Biochemist: The target is a bacterial RusA family crossover junction endodeoxyribonuclease: MTRIYTKPKTFGGSTKEGSPYWTFKKDIKEAFKNHKKLNSEFGIKIKLFLDKSRVGKNRNDLDNFLKPIIDALNEISVIEEHKMKSIKIERILVDNTKNEGVDVTFL

The starting nanobody, numbered sequentially along its chain, is: QVQLVESGGGSVQAGGSLRLSCAASGSIDSFNVLAWFRQAPGKGREGVAVIFGDEKYYDAVKGRFTISQDNAKNTLYLQMNSLKPEDTAMYYCAAGKAGKYIEEDNIYNEMQYWGQGTQVTVSS

Predicted complex (target, then binder):
């Protein structure tokens, strides 16, 4: 299990270098840059820690966080997306923004 | 520089309870990893419970121990219930600032400050 402390971001209109979305993906890549390549089918478990103020109707929907995480891991060749057998993603509400982040576990 | 001081250790019969406290000289809210470790005689130091966003318990203590923090009192706690002789150890409070990420296997190496320890002895 790896915890990334960067506040999770969905695509919000910019993927440009330095944007919040780009920075979230970059920090995932940095956390896994020396990680062993998964050579066979794998599952992934994601815990998504969001401040309760960020969640609402049509706002930061859980599935929107999958793309930046999976793309980041695929871009550095830690995973091959077509070999992904299962996904589990859970949202955990936190009451302090310093506790935001994402846990990534391969199954 | 932060100093950590444990208290609340002692001797107790199996099945009993103890509450450990860890007073910090600086703000514990400034750390993103807070932990209790323990070391039994002749063994390495092992993890007990960690706060690193949410609470994590190592398998030996799941369901029996509770880690918590009180930022106003600048104190970390370990509530230990249903104590067993196997829980006999020196218990250490620890705190650290991990960078942008932490691996579960590397929590020990991210600790920057350690307390002196408090002895817990559980009699059968």
């Amino acid at each position: 299990m790896t915890r990334i402390y960067t506040k999770p971001k969905t695509f919000g209109g910019s993927t440009k270098e330095g944007s919040p979305y780009w920075t979230f993906k970059k920090d995932i890549k940095e956390a896994f840059k020396n990680h062993k390549k998964l050579n066979s089918e794998f599952g992934i478990k994601i815990k998504l820690f969001l401040d309760k103020s960020r969640v609402g109707k049509n706002r930061n929907d859980l599935d929107n966080f999958l793309k930046p995480i999976i793309d980041a891991l695929n871009e550095i060749s830690v995973i091959e997306e077509h070999k992904m057998k299962s996904i589990k993603i859970e949202r955990i509400l936190v009451d302090n923004t310093k506790n935001e982040g994402v846990d990534v576990t391969f199954l | 520089q932060v100093q950590l001081v444990e208290s609340g250790g002692g001797s107790v019969q199996a099945g009993g309870s103890l509450r450990l406290s860890c007073a910090a000289s600086g703000s514990i809210d400034s750390f993103n990893v807070l932990a209790w470790f323990r070391q039994a005689p002749g063994k390495g130091r092992e993890g007990v419970a960690v706060i690193f966003g949410d609470e994590k318990y190592y398998d030996a203590v799941k369901g029996r121990f509770t880690i918590s923090q009180d930022n106003a009192k600048n104190t970390l706690y370990l509530q230990m219930n249903s104590l067993k002789p196997e829980d006999t150890a020196m218990y250490y409070c620890a705190a650290g600032k991990a960078g942008k990420y932490i691996e579960e296997d590397n929590i020990y190496n991210e600790m920057q400050y350690w307390g002196q320890g408090t002895q817990v002895t559980v009699s059968s």

Structural biologist: All structures and binding outcomes here are computed predictions, not measurements.

Biochemist: What does p.Ile102Arg/p.Glu104Asp do in the binder's CDR3?

Structural biologist: Ile102 lies against target Arg3 and Tyr5, and Glu104 against target Met1, with backbone hydrogen bonds to Arg3 and Met1 respectively. Computed binding goes down sharply, and no reliable pose emerges. Arginine may be repelled by target Arg3, though either change could be responsible.

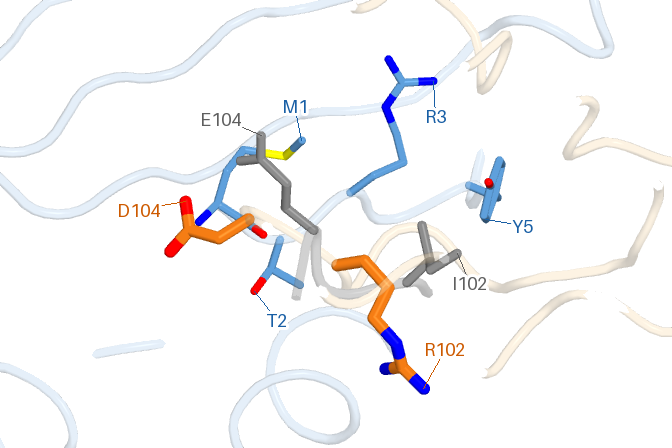
The p.Ile102Arg/p.Glu104Asp variant overlaid on the earlier pose near target Met1, Arg3 and Tyr5, with old side chains gray, new ones orange and target residues blue. Here and below, any dashes link polar atoms that lie close in one sampled model; the text goes by what most predictions agree on, which may be fewer bonds.

Biochemist: And p.Phe31Lys, in CDR1?

Structural biologist: Phe31 only grazes target Lys98. Predicted binding is much weaker, with the placement uncertain. So slight a contact explains little; charge repulsion or lost support for the loop is possible.

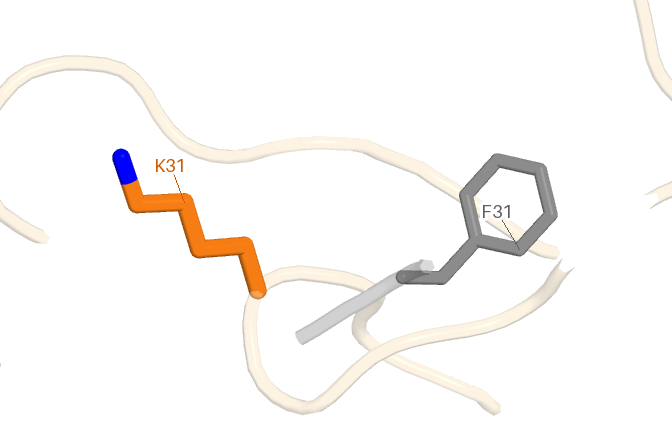
The p.Phe31Lys variant overlaid on the earlier pose, with no target residue close enough to draw.

Biochemist: How about p.Asp29Tyr/p.Asp54Ile/p.Tyr101Trp?

Structural biologist: Asp29 and CDR2's Asp54 form salt bridges with target Lys98 and Arg3 respectively, while Tyr101 rests on target Ile4 and Ala31. Computed binding drops steeply, leaving no trustworthy pose. Removing both acids is a plausible cause, but the bulkier tryptophan could contribute.

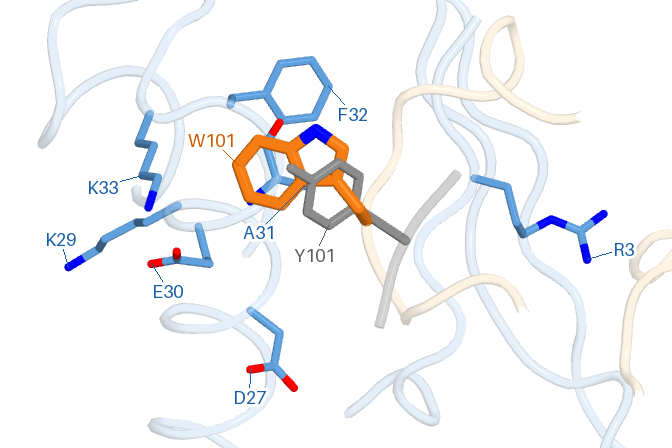
The p.Tyr101Trp change overlaid on the earlier pose, near target Arg3, Glu30 and Ala31.

Biochemist: What happens with p.Glu104Tyr?

Structural biologist: Glu104 holds target Met1 through packing and a backbone bond. Predicted binding is weaker. The pose is uncertain, so I can only suggest that a large ring fits poorly here.

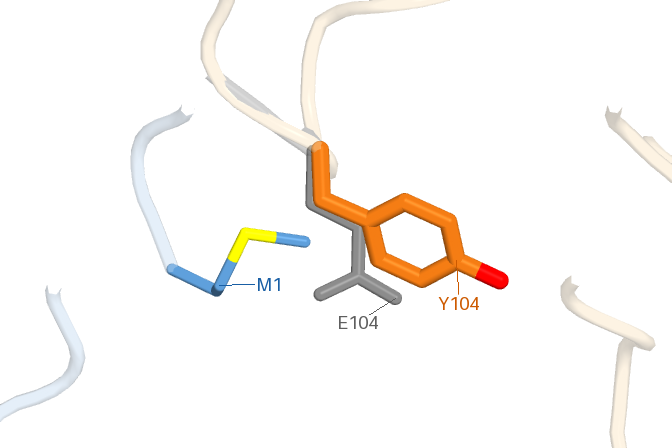
The p.Glu104Tyr change beside target Met1.

Biochemist: What about p.Asn32Val/p.Phe52Ile?

Structural biologist: Asn32 touches target Tyr5 and hydrogen-bonds to its backbone; Phe52 touches target Met1 and bonds to the Arg3 backbone. Computed binding goes down a long way, with no dependable pose. Valine lacks asparagine's hydrogen-bonding amide, which may matter, but this trial cannot separate the changes.

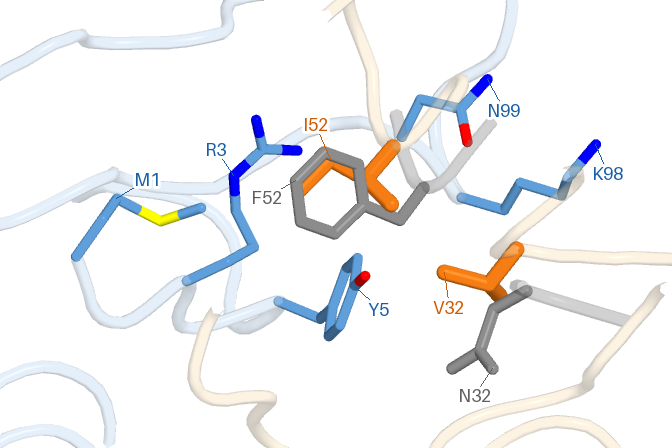
The p.Asn32Val/p.Phe52Ile changes near target Met1, Arg3 and Tyr5.

Biochemist: And p.Phe52Trp/p.Tyr101Glu?

Structural biologist: Phe52 meets target Met1 and Arg3, and Tyr101 covers target Ile4 and Ala31. Predicted binding is far weaker, and the binder finds no convincing position. Glutamate may suit that nonpolar patch poorly, or tryptophan may crowd its neighbors.

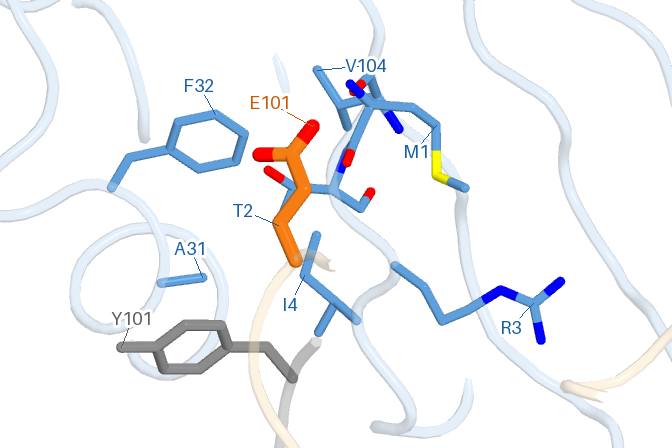
The p.Tyr101Glu change overlaid on the earlier pose, near target Ile4 and Ala31.

Biochemist: What does p.Asp105Glu do?

Structural biologist: Asp105 has no lasting contact with the target. Computed binding is essentially unchanged, so the starting sequence remains the working design. Binder Ala98 now touches target Tyr5, but Glu105 keeps the charge and finds no steady partner, which probably explains the indifference.

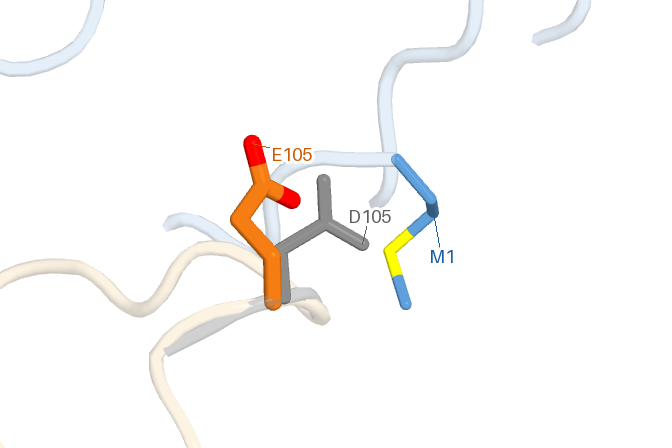
The p.Asp105Glu change near target Met1.

Biochemist: How does p.Phe52Ile/p.Glu103Ile/p.Asp105Glu fare?

Structural biologist: Phe52 contacts target Met1 and Arg3, binder Glu103 lies on target Thr2, and Asp105 is unengaged. Computed binding goes up greatly, and this becomes the working design. Ile52 makes backbone bonds to target Arg3 and Tyr5, Ile103 brushes target Met1, Thr2 and Ala31, and Glu105 stays free. Binder Lys56 gains contact with target Met1 and a salt bridge to target Asp103, while Tyr101 reaches target Glu30. Since p.Asp105Glu alone is neutral, the isoleucines may allow a closer fit, though neither is tested alone. Ile52 is tolerated here, which casts suspicion on Val32 in the earlier pair.

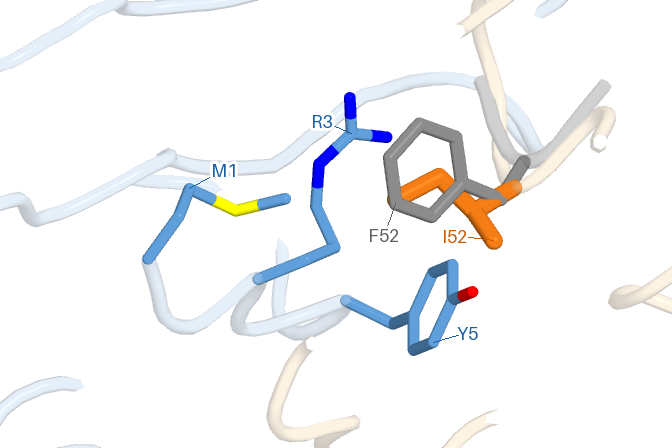
The p.Phe52Ile change near target Met1, Arg3 and Tyr5.

Biochemist: What about p.Lys56Arg, in CDR2?

Structural biologist: Lys56 touches target Met1 and pairs with target Asp103, close to the positive target residues Arg3 and Lys47. Predicted binding is weaker. Arg56 keeps the salt bridge, but binder Asp54 switches from target Arg3 to Lys47, and Ile52 loses its bond to target Tyr5. The larger charged group seems to shift the loop.

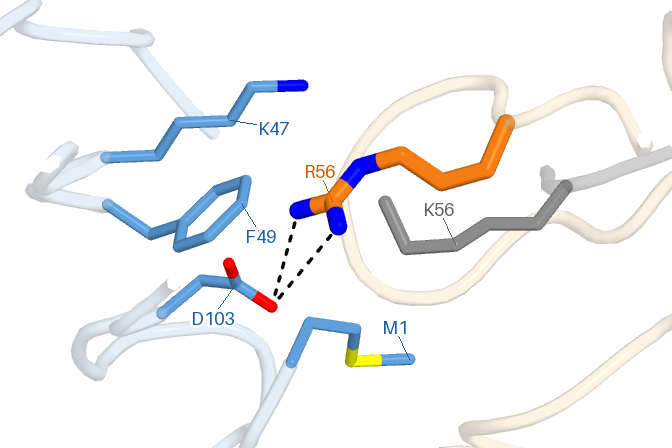
The p.Lys56Arg change near target Met1, Lys47 and Asp103.

Biochemist: And p.Glu104Leu?

Structural biologist: Glu104 still packs against target Met1 and bonds to its backbone. Predicted binding is stronger, so the working design takes this change. Leu104 keeps both interactions, binder Glu105 now bonds to the Met1 backbone, and Ile52 presses on target Arg3, although Lys56 leaves Met1. A medium-sized nonpolar side chain probably suits methionine better than an acid or tyrosine's broad ring.

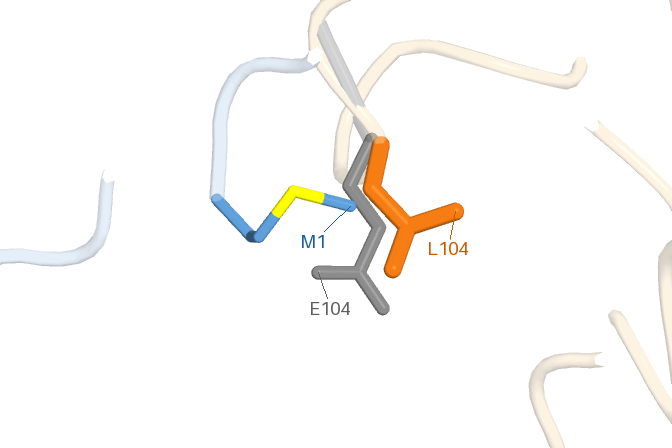
The p.Glu104Leu change beside target Met1.

Biochemist: What does p.Gly53Leu do?

Structural biologist: Gly53 lightly touches target Arg3 and Asn99. Computed binding goes down heavily. Leu53 settles against Asn99, but binder Asp29 loses target Lys98, and Ile52 loses its bond to target Tyr5. There is probably too little room for the added side chain.

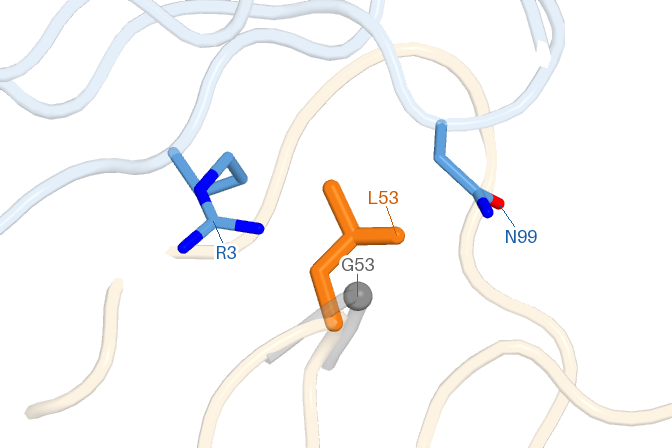
The p.Gly53Leu change near target Arg3 and Asn99.

Biochemist: How about p.Ser30His/p.Ile102Val?

Structural biologist: Ser30, in CDR1, makes no steady target contact; Ile102 lies against target Arg3 and Tyr5, bonding to the Arg3 backbone. Computed binding goes up, and both changes enter the working design. His30 is also unengaged, and Val102 keeps the same partners, so the contacts do not explain the gain or assign it to either change.

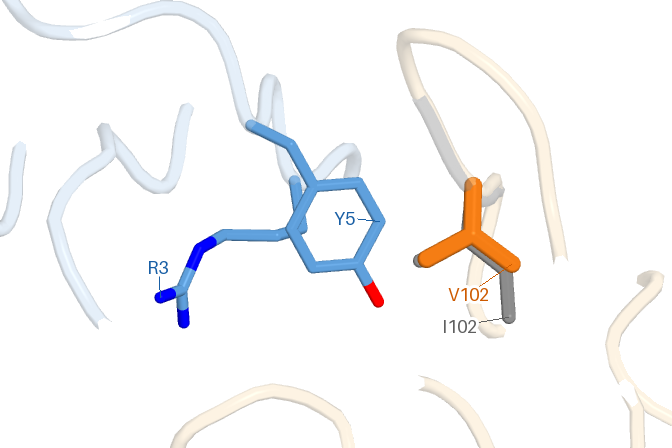
The p.Ile102Val change beside target Arg3 and Tyr5.

Biochemist: What happens with p.Gly53Gln/p.Tyr101Phe/p.Ile103Val?

Structural biologist: Gly53 skims target Arg3 and Asn99, Tyr101 spans target Thr2, Ile4, Glu30 and Ala31, and Ile103 brushes target Met1, Thr2 and Ala31. Predicted binding is much weaker. Gln53 reaches target Phe49, Val94 and Asn99, but Phe101 loses Thr2 and Val103 loses Ala31. Binder Asp29 and Asn32 also release target Lys98 and Tyr5. Crowding at position 53 would echo the leucine result, though the other changes may contribute.

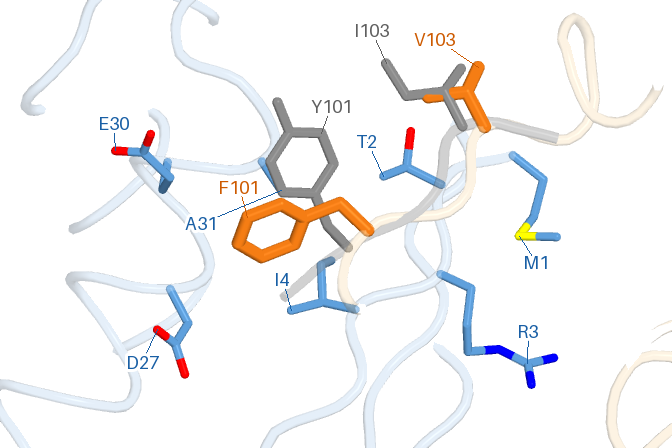
The p.Tyr101Phe/p.Ile103Val changes near target Thr2, Ile4, Glu30 and Ala31.

Biochemist: And p.Lys56Thr?

Structural biologist: Lys56 pairs with target Asp103, near target Lys47. Computed binding goes down. Thr56 makes no lasting contact. Binder Glu55 gains a salt bridge to Lys47, but Asp54 leaves target Arg3 and Phe49, and Ile52 loses its bond to target Tyr5. Taken with the arginine result, this suggests that lysine's charge and shape both help position CDR2.

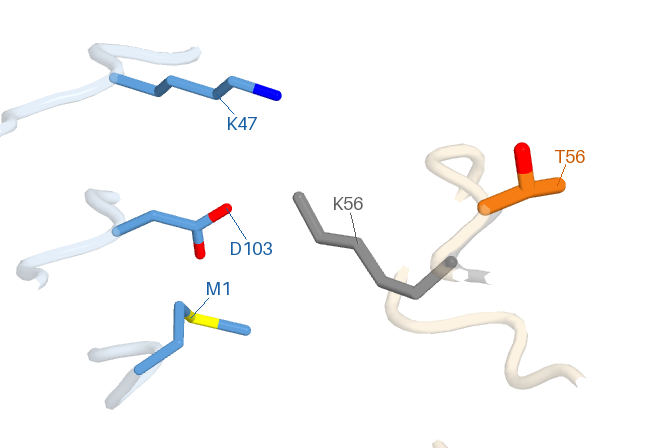
The p.Lys56Thr change near target Lys47 and Asp103.

Biochemist: What about p.Asn32Ser/p.Lys100Met?

Structural biologist: Both residues bond to the backbone of target Tyr5; Asn32 also packs against that residue, and Lys100 against target Asp27. Predicted binding is far weaker. Ser32 hardly reaches Tyr5, and Met100 keeps its backbone bond but leaves Asp27. Binder Asp29 and Tyr101 lose target Lys98 and Glu30 respectively. The shorter side chain at 32, the missing charge at 100, or both could be responsible.

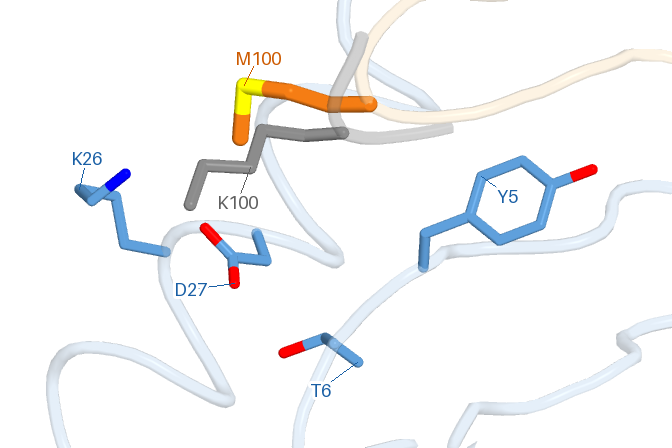
The p.Asn32Ser/p.Lys100Met variant at position 100, near target Tyr5, Lys26 and Asp27.

Biochemist: How does p.Asp54Leu/p.Tyr101Phe/p.Ile103Thr fare?

Structural biologist: Asp54 pairs with target Arg3 and touches target Phe49, while Tyr101 and, lightly, Ile103 meet the surface around target Thr2 and Ala31. Computed binding goes down sharply. Leu54 lies against target Lys47 and Phe49 but cannot form the salt bridge. Phe101 loses Thr2, which Thr103 now contacts. Binder Asp29, Ile52 and Leu104 lose their bonds to target Lys98, Tyr5 and Met1 respectively. Losing the acid may unsettle the interface, but no change is isolated.

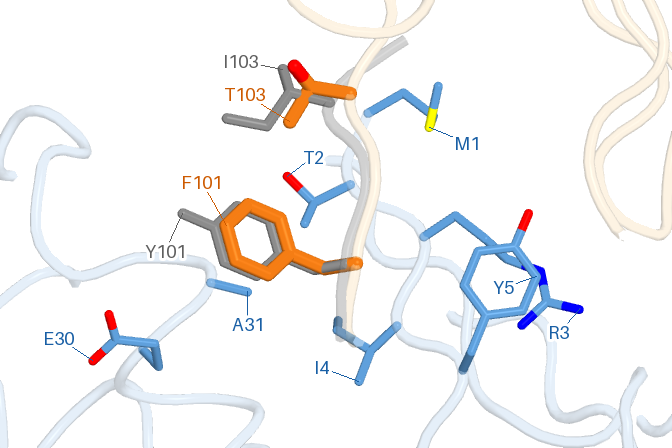
The p.Tyr101Phe/p.Ile103Thr changes near target Thr2, Ile4, Glu30 and Ala31.

Biochemist: Which design comes out best overall?

Structural biologist: The working design, carrying p.Ser30His/p.Phe52Ile/p.Ile102Val/p.Glu103Ile/p.Glu104Leu/p.Asp105Glu. Its predicted binding is much stronger than the starting nanobody's, and its interface is modelled with confidence.

Its sequence is: QVQLVESGGGSVQAGGSLRLSCAASGSIDHFNVLAWFRQAPGKGREGVAVIIGDEKYYDAVKGRFTISQDNAKNTLYLQMNSLKPEDTAMYYCAAGKAGKYVILENIYNEMQYWGQGTQVTVSS

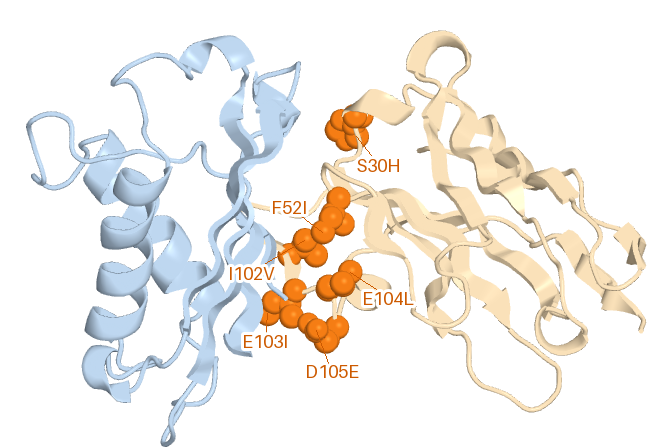
The final complex, with the target pale blue, the binder pale orange and side chains that differ from the start shown as orange spheres.

Biochemist: So what does this target want from a binder?

Structural biologist: The predictions favor a CDR3 running along the target's N-terminal segment, with binder Lys100, Val102 and Leu104 making backbone bonds to target Tyr5, Arg3 and Met1. They favor compact nonpolar side chains at binder positions 52, 102, 103 and 104, Tyr101 across target Ile4 and Ala31, and Asn32 against target Tyr5. Around that core, binder Asp29, Asp54 and Lys56 pair with target Lys98, Arg3 and Asp103, and Lys100 lies by target Asp27.

Single changes argue against lysine at binder position 31, bulk in place of Gly53, arginine or threonine at 56, and tyrosine at 104. Replacing Asp29, Asn32, Asp54, Lys100 or Tyr101 also looks unfavorable, although that evidence comes only from combined changes.